# Notebook: a nanobody on V-type ATP synthase subunit E

The target was a bacterial V-type ATP synthase subunit E, a component of the stalk that helps hold this rotary enzyme together. The binder was a nanobody of 122 residues, with three variable loops: CDR1, CDR2 and CDR3. Structures and outcomes alike were computed, not measured, so everything said here about binding is a prediction.

Target sequence: MGYRELLQALEEEVGRQVRELQEQARREGQRLLEETRREVAVEREAVLTRERRRFEEEAGRALSRARLEQERGLLGEKRRLLAELRREAEARLPGLGEATLLARLADELVPELGDGPLEFRVDKGQEEYLRQHLSQRHPGLLLRATITGAADRCGGVKVSLAGRQLLDNTLPSRLQKAWPLLEGGIATILFGEGDGGV

Starting binder sequence: QVQLVESGGGVVQAGGSLRLSCAASGSTFLYLLWAWYRQAPGNVRRLVAAIASVRGRTNYEDSVRGRFTISRDNAENTVSLQMNSLKPEDTAIYYCNVKYIDFLLPYLESSWGQGTQVTVSS

Here is the predicted structure of the unmutated complex.
Amino acid sequence: MGYRELLQALEEEVGRQVRELQEQARREGQRLLEETRREVAVEREAVLTRERRRFEEEAGRALSRARLEQERGLLGEKRRLLAELRREAEARLPGLGEATLLARLADELVPELGDGPLEFRVDKGQEEYLRQHLSQRHPGLLLRATITGAADRCGGVKVSLAGRQLLDNTLPSRLQKAWPLLEGGIATILFGEGDGGV
Amino acid sequence: QVQLVESGGGVVQAGGSLRLSCAASGSTFLYLLWAWYRQAPGNVRRLVAAIASVRGRTNYEDSVRGRFTISRDNAENTVSLQMNSLKPEDTAIYYCNVKYIDFLLPYLESSWGQGTQVTVSS
């Protein structure tokens, strides 16, 4: 075998090996590009899905917060209006102009009076009417009772029990106790709701 | 007891206007809420508009919002309903209502007017 033929065979073999390596590299490069594109697409979709969910959650929380603020604002309006109506009622409470009103308010207290000394307080000018009513309706009560006209109008009757306990049956006190029961009807009409506010 | 007198009803063509008025008389402690209701033939009486005696808070039925305006005059004990852009669907008997409290009663008292006819022709 001649030296020239051996060199030519070696050159052909190296050439073949070079072409084989180049084709293998190209196929591996294409495979890596396809895998990378697939991986990037998966990562891109994961990021987009995560970000879309994050925006949707943020929007949902913002809407819920806005609705809560609106509800708080409406509740504040309702409270202010009802409080103003109550203050107006309290400012307009007449002194008892009718003696029959006073008699009814006094009679309501009698069962609660106990046995000690009593001091009745009424509006100035109502003392004698109350005295006459109690003497007729509740015999013997005045033996332990005094009746005093208040310098300021109290709008009903108060009774001091042995100087320690005060029973208050005035129109302001009655309004305060009744007000929670009155509110529901007004609120339903003005705010269009069966607000059980309880 | 509070008594109510309505006025201002009548017949009007669609797109026209009417002003209802209602005056309260009688003895009470405090007026709390004025309202107008209406009753179409074969239907129940329904709220049209309401106004509080303080702060001017109002409520309107959705079908009249922007067309009707309720107002009150506390000094005259009067409530009014300005009705604009009237439609045939607004044809009804309109009733004035007031809610109030009295000296001894812890209840929300209510008084009604006799009603005034409003007729809207097409």

Numbering is sequential along each chain, so the nanobody numbers follow no antibody scheme.

In the starting model, the binder lay against a largely helical surface of the target. From CDR1, binder L30 rested on target E88, A89 and R92, L32 on I186, and L33 on I189 and L190. In CDR2, binder R55 formed a salt bridge with target E84, although target R80, of like charge, was close by. The side chain of binder N59 hydrogen-bonded to the backbone of target I189. In CDR3, binder I101 and L108 met target L182, and L104 lay on L101 and R104. This was the first current lead, and each round below changed whichever design led at the time.

## Round 1: F103N

The change replaced F103, in CDR3, with asparagine. Predicted affinity fell sharply, and the starting design stayed the current lead. F103 had made only light contact with target L171, while the model found no settled placement for the asparagine variant. A likely reason is polarity: asparagine offers little to a greasy neighbor such as leucine.

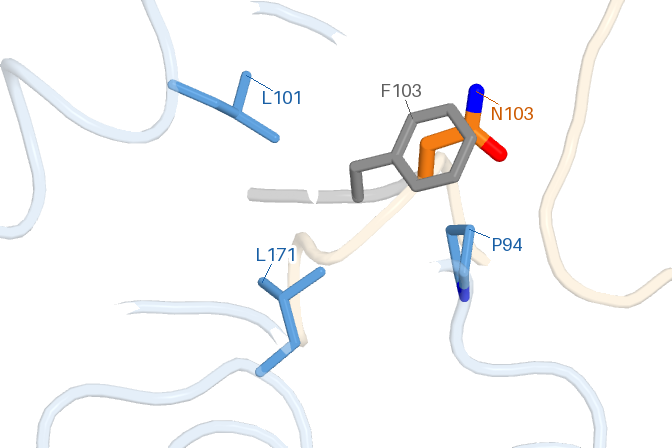
F103N near target residues P94, L101 and L171, with the old side chain in gray, the new one in orange, the target's residues in blue, and the variant laid onto the earlier design's pose. These views use one predicted model apiece and draw its polar contacts as dashes; only those that persist from model to model count as bonds in the text.

## Round 2: L32M

In CDR1, L32 became methionine. The variant scored far below the current lead in silico and was not kept. L32 had rested on target I186; with methionine, the model gave no dependable pose. Both side chains are hydrophobic and similar in size, so the contacts do not explain so large a drop.

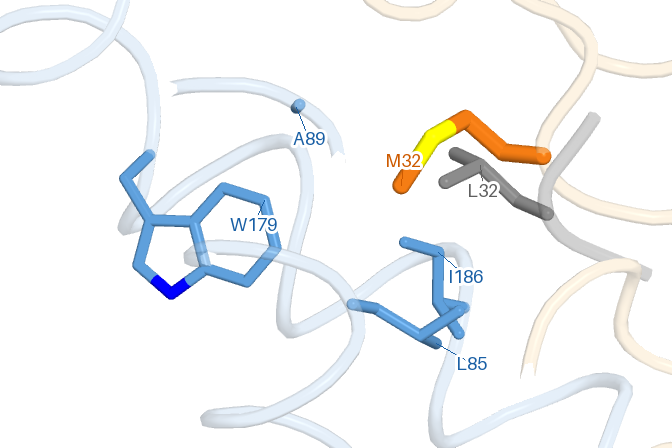
L32M near target residues L85, A89, W179 and I186.

## Round 3: L33I, I51T, F103M and P106I

Four changes were made together, one in CDR1 (L33I), one in CDR2 (I51T) and two in CDR3 (F103M, P106I). Predicted affinity was essentially level with the current lead, which stayed in place. I33 kept the leucine's contacts with target I189 and L190, while T51 lost a marginal touch on L190. M103 reached target L93 and L175, and its backbone hydrogen-bonded to R174; I106 lay against R174 and A178. The pose also shifted, costing L47 and N59 their contacts with target I189, and R57 its contact with L190. The gains and losses may have offset one another, but the group cannot show what any single change did.

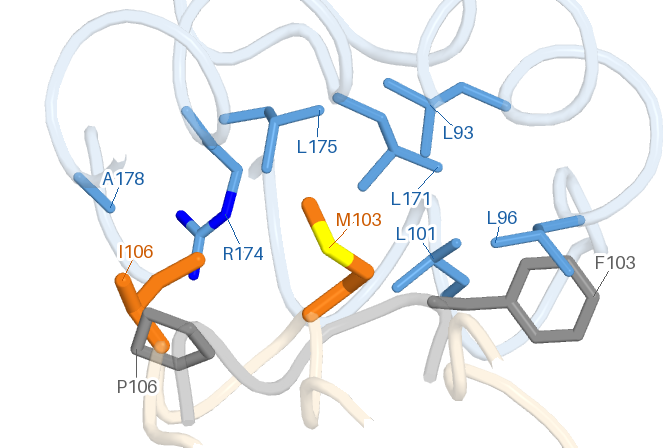
F103M and P106I near target residues L93, L96, L101, L171, R174, L175 and A178.

## Round 4: T28G

The change took T28, in CDR1, to glycine. Predicted affinity rose, and T28G was carried forward in the new current lead. Neither residue held a steady contact with the target, so any benefit was indirect. The pose shifted: binder L33 and R57 now met target V198, and I101 met I186. In exchange, L47 left I189, R57 left L190, and N59 lost its hydrogen bond to the I189 backbone. The contacts alone do not say why this trade was favorable.

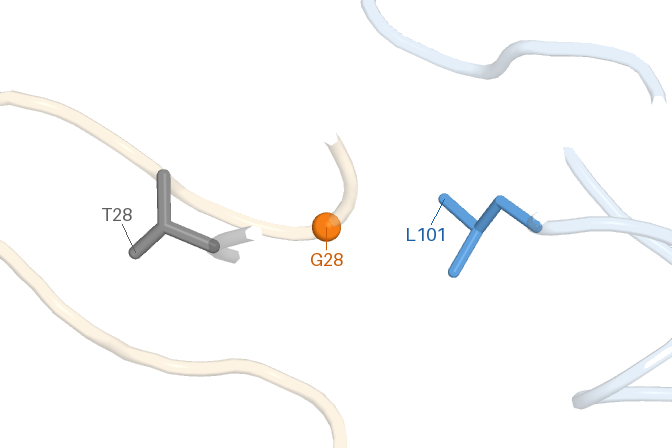
T28G near target residue L101, with the old binder laid onto the new pose.

## Round 5: L33M, A50V, N59T and L104D

This round changed L33 in CDR1, A50 and N59 in CDR2, and L104 in CDR3. The combination was predicted to bind far more weakly, and the current lead was unchanged. Before, L33 had rested on target I189, G196 and V198, with A50 and N59 lightly touching the loop around V198. L104 had lain on target L101, its backbone hydrogen-bonded to R174. No reliable pose emerged for the variant. L104D put a charge where a hydrophobic side chain had met a leucine, which may have hurt, but the four effects cannot be separated.

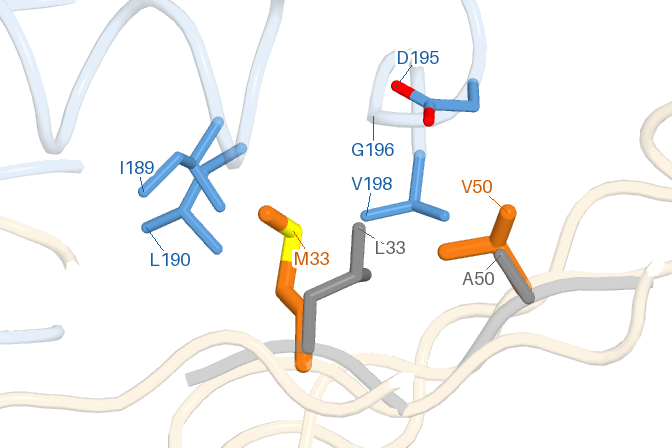
L33M and A50V near target residues I189, L190, D195, G196 and V198, with the variant laid onto the earlier design's pose.

## Round 6: A52S, R55Y, R57Y and L105D

Three CDR2 residues and one in CDR3 were changed at once. In silico the variant underperformed the current lead by a wide margin and was dropped. R55 had paired with target E84 and lain on L81, and the side chain of R57 had hydrogen-bonded to the backbone of V198. A52 and L105 had been only lightly involved. The variant had no trustworthy pose. Tyrosine carries no positive charge to pair with E84, a plausible part of the loss, though the round does not isolate it.

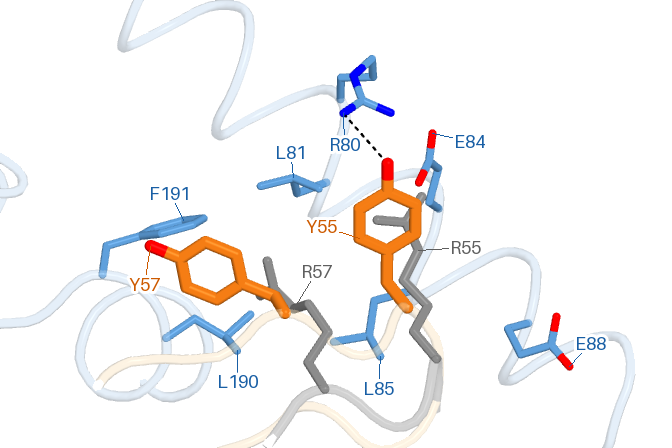
R55Y and R57Y near target residues R80, L81, E84, L85, E88, L190 and F191.

## Round 7: T58L

T58, in CDR2, became leucine. Predicted affinity barely moved, and the current lead kept threonine. T58 had only brushed target V198, and L58 found no steady contact at all. Elsewhere, L108 lost its contact with target I186. With so little resting on this position before or after, a flat result is unsurprising.

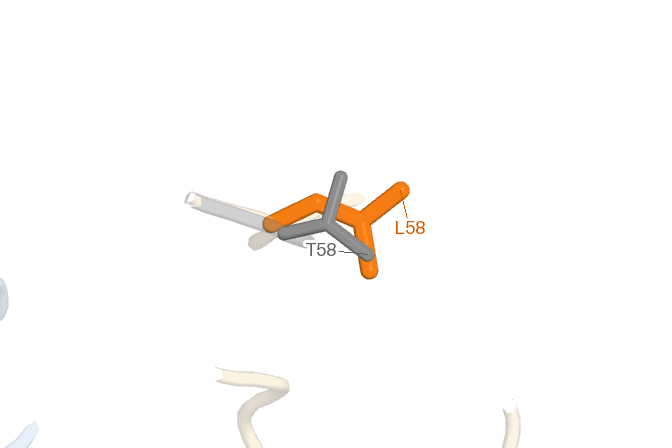
T58L, with the old binder laid onto the new pose and no target residue close enough to be drawn.

## Round 8: L108F

In CDR3, L108 was swapped for phenylalanine. The variant scored about even with the current lead, which was retained. L108 had rested on target G185, I186 and I189; F108 kept all three and added L182. Both side chains are hydrophobic, which probably explains why the site accepted either, but the extra contact brought no clear predicted gain.

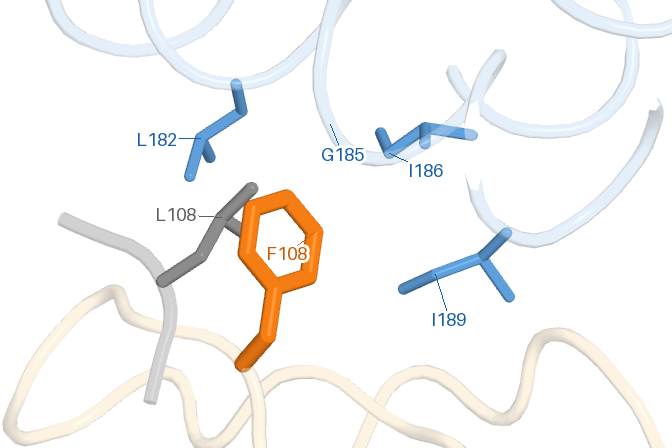
L108F near target residues L182, G185, I186 and I189.

## Round 9: R55K

The change put lysine in place of R55 in CDR2. It was predicted to bind about as tightly as the current lead, so arginine stayed. K55 kept the salt bridge with target E84 and the contact with L81. Since both side chains are positively charged, the preserved charge is the likely reason for the match.

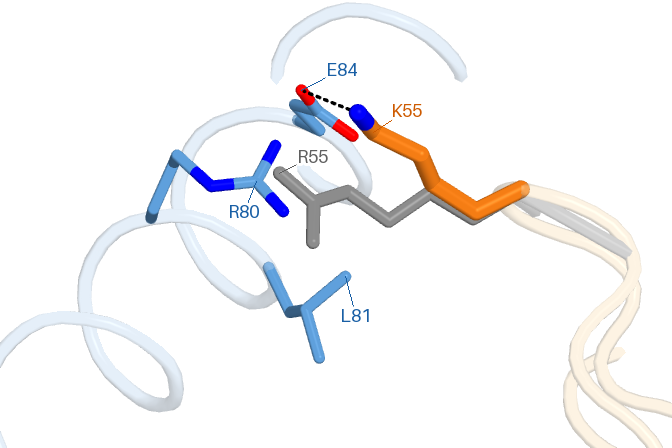
R55K near target residues R80, L81 and E84, with the old binder laid onto the new pose.

## Round 10: S27T, G28D, L30D and L32T

All four changes fell in CDR1. Predicted affinity dropped steeply, and none was carried forward. S27 had lightly touched target E98, L30 had lain on A89, and L32 on I186 and I189; G28 had no steady contact. The model could not place the variant with confidence. Two hydrophobic side chains had given way to polar or charged ones, which probably suited the greasy target residues poorly, but the changes were not tested apart.

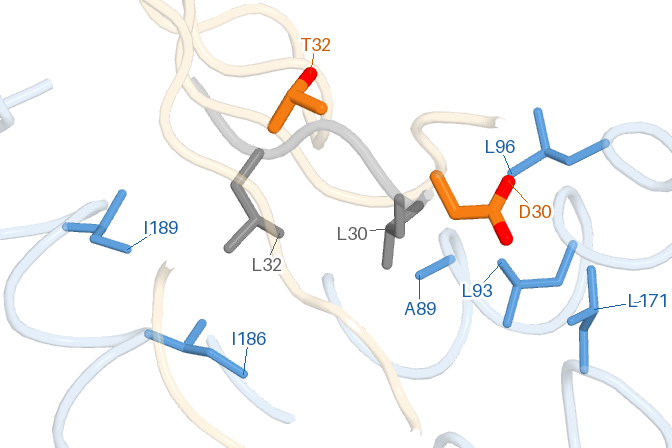
L30D and L32T near target residues A89, L93, L96, L171, I186 and I189, with the variant laid onto the earlier design's pose.

## Round 11: F29L, L32I, A52E and L108N

This set spanned all three loops. Its predicted affinity was roughly equal to that of the current lead, which remained unchanged. I32 touched target L85, W179, L182 and I186, while E52 gained a contact with L85. N108 lost its predecessor's contacts with G185, I186 and I189, and L29 only grazed L96. The pose shifted as well: L30 reached L96 and L47 regained I189, while L33 and R57 left V198. New hydrophobic contacts may have made up for those lost, so this result does not show that any one change was neutral.

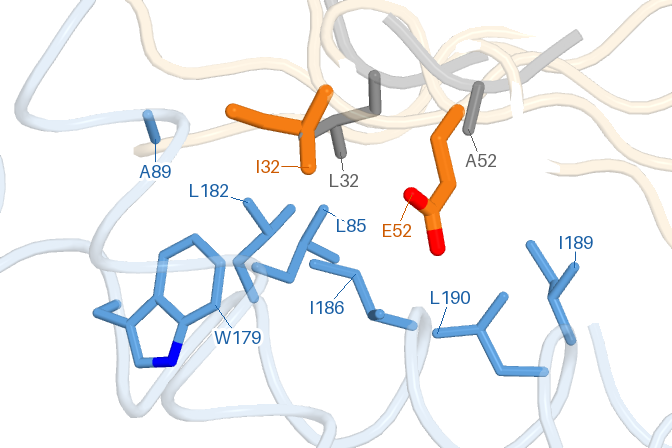
L32I and A52E near target residues L85, A89, W179, L182, I186, I189 and L190.

## Round 12: F103L

F103 in CDR3 was changed again, this time to leucine. The variant outperformed the current lead in silico, and F103L was carried forward alongside T28G. F103 had rested on target L93. L103 kept that contact, added L171 and L175, and gained a hydrogen bond from its backbone to R174. The smaller, non-aromatic side chain probably fitted better among these hydrophobic neighbors.

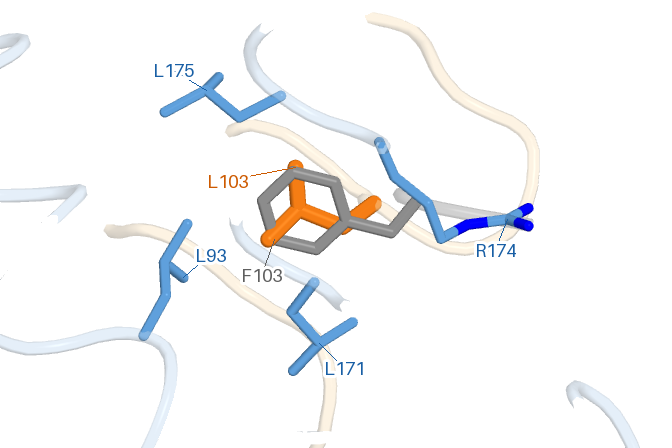
F103L near target residues L93, L171, R174 and L175.

## Round 13: R55G

Here R55 in CDR2 lost its side chain to glycine. Predicted affinity plunged, and the current lead kept R55. The salt bridge with target E84 and the contact with L81 both vanished; the backbone of G55 hydrogen-bonded to E88 instead. The pose moved, bringing L33 and A52 onto target L190 but taking L30 off A89 and L32 off L85 and I189. Losing the positive charge opposite E84 is the likeliest cause.

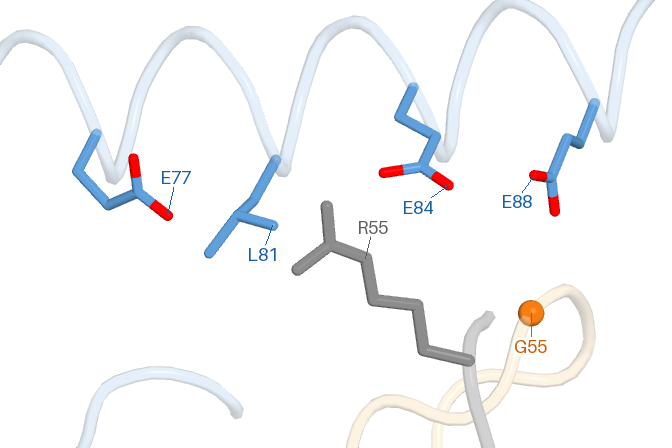
R55G near target residues E77, L81, E84 and E88.

## Round 14: Y31I, W34M, Y107S and S110D

Two CDR1 residues and two in CDR3 were changed together. Predicted affinity rose above that of the current lead, and all four changes were carried forward. Positions 31, 34 and 110 had no steady target contact before or after, and position 107 only skimmed target L182 in both versions. Elsewhere, L108 traded I189 for L182. The contacts offer no clear reason for the gain, and the credit belongs to the group.

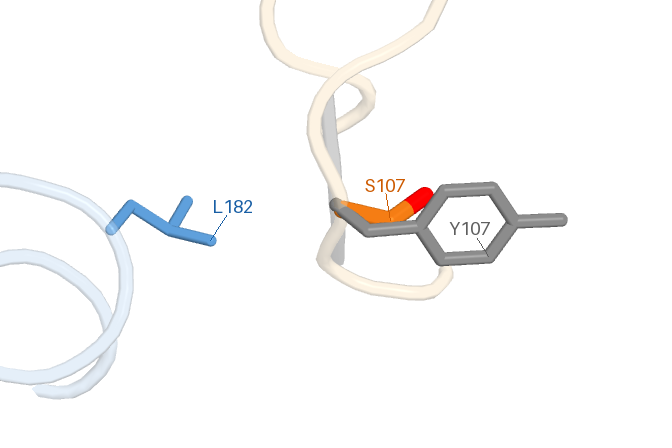
Y107S near target residue L182.

## Round 15: R55G

The same glycine change was tried in the updated lead. It was again predicted to bind more weakly, though the drop was less severe than before, and R55 was kept. R55 had paired with target E84 and lain on L81, despite R80 nearby; G55 had no steady contact. V54 picked up E84, and L108 exchanged L182 for I189, while Y37 lost D195. The missing charge again offers the simplest explanation.

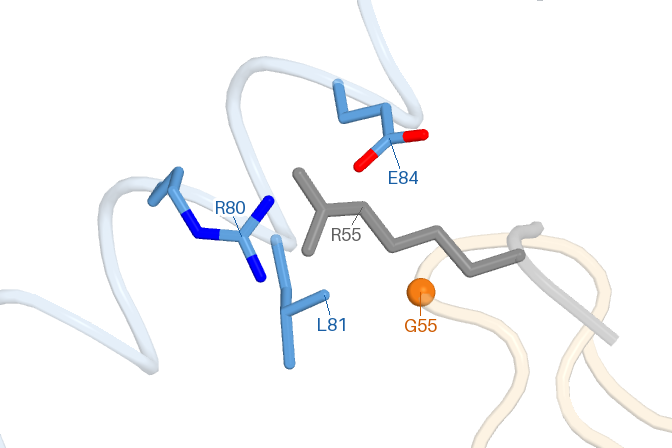
R55G near target residues R80, L81 and E84.

## Round 16: I31S, L32I, S107G and D110S

Three of the positions altered in round 14 were changed again, along with L32. The variant scored far below the current lead, and none of it was kept. I32 held target I186 and gained L85 but lost I189. L30 reached R92 and L96, whereas L33 left G196 and V198, and Y37 left D195. S31 and G107 made only faint contact, and S110 none. Weaker contact with the V198 loop may have contributed, but no single change can be blamed.

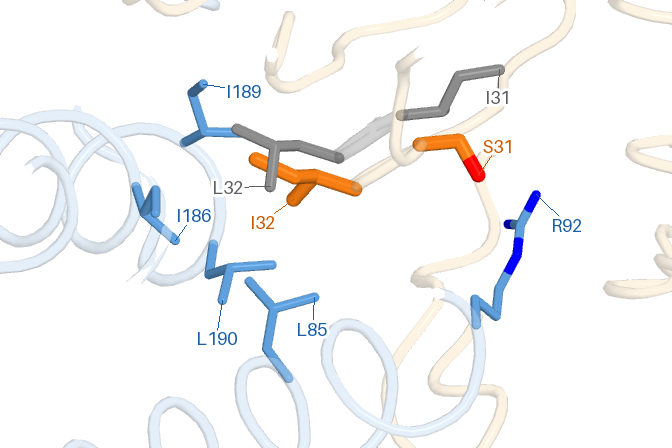
L32I and I31S near target residues L85, R92, I186, I189 and L190.

## Round 17: G28D, R55G, L103F and S107D

The last set touched all three loops. Its predicted affinity fell far below that of the current lead, which stood. D28 sat close to target E98, a like charge, and G55 gave up the salt bridge with E84. F103 kept target L93 and L171 but lost L175 and the backbone hydrogen bond to R174, while D107 remained a marginal contact. The pose shifted too, and L33 left G196 and V198. The changes in charge probably hurt, though their shares cannot be divided.

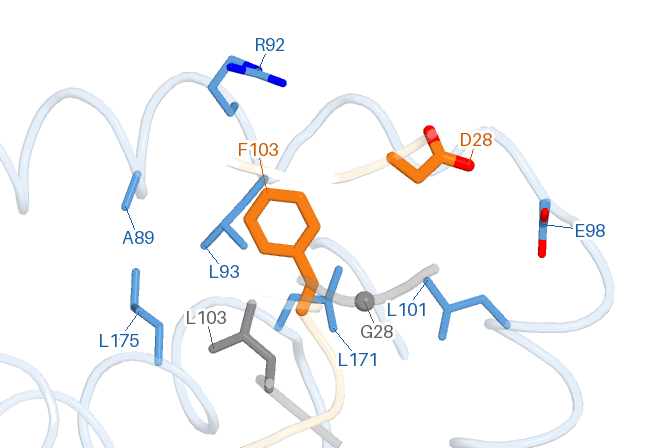
L103F and G28D near target residues A89, R92, L93, E98, L101, L171 and L175.

## The overall best design

The best design was the one reached in round 14, carrying T28G, Y31I, W34M, F103L, Y107S and S110D. Its predicted affinity was far above that of the starting nanobody, and its modelled interface was confident.

Final binder sequence: QVQLVESGGGVVQAGGSLRLSCAASGSGFLILLMAWYRQAPGNVRRLVAAIASVRGRTNYEDSVRGRFTISRDNAENTVSLQMNSLKPEDTAIYYCNVKYIDLLLPSLEDSWGQGTQVTVSS

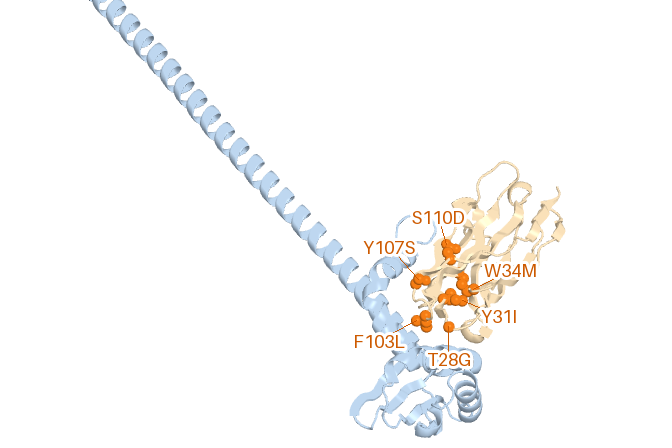
The whole final complex, with the target in pale blue, the binder in pale orange, and the side chains that differ from the start as orange spheres.

## What this target wants from a binder

The predictions favor a hydrophobic core with a few well-placed polar contacts. In the final model, binder L30, L32 and L33 covered target A89, I186, I189 and the loop at G196 and V198. Leucine is the safest choice at 32: methionine alone was predicted to be much worse, and isoleucine appeared in one level group and one poor one. At 33, isoleucine was tolerated within a group, while methionine appeared only in a failing one.

Position 103 favors leucine, which sat among target L93, L171 and L175. It outscored phenylalanine directly, while asparagine did badly in the starting design. Methionine was level with phenylalanine, but only as part of a group. Nearby, L104 covered target L101 and R104, and the one group that made it acidic failed.

Position 55 calls for a positive charge to face target E84. Lysine matched arginine, whereas glycine lowered predicted affinity both times it was tried alone. Position 28 favored glycine over threonine, and aspartate there appeared only in failing groups, so an acid near target E98 looks risky.

Some sites look more forgiving. Position 108 accepted phenylalanine, and even asparagine within a level group, and position 58 accepted leucine. The changes at 31, 34, 107 and 110 helped as a set, so their separate worth remains unknown. Above all, the predictions advise against removing the charge at 55 or placing polar side chains in the hydrophobic core.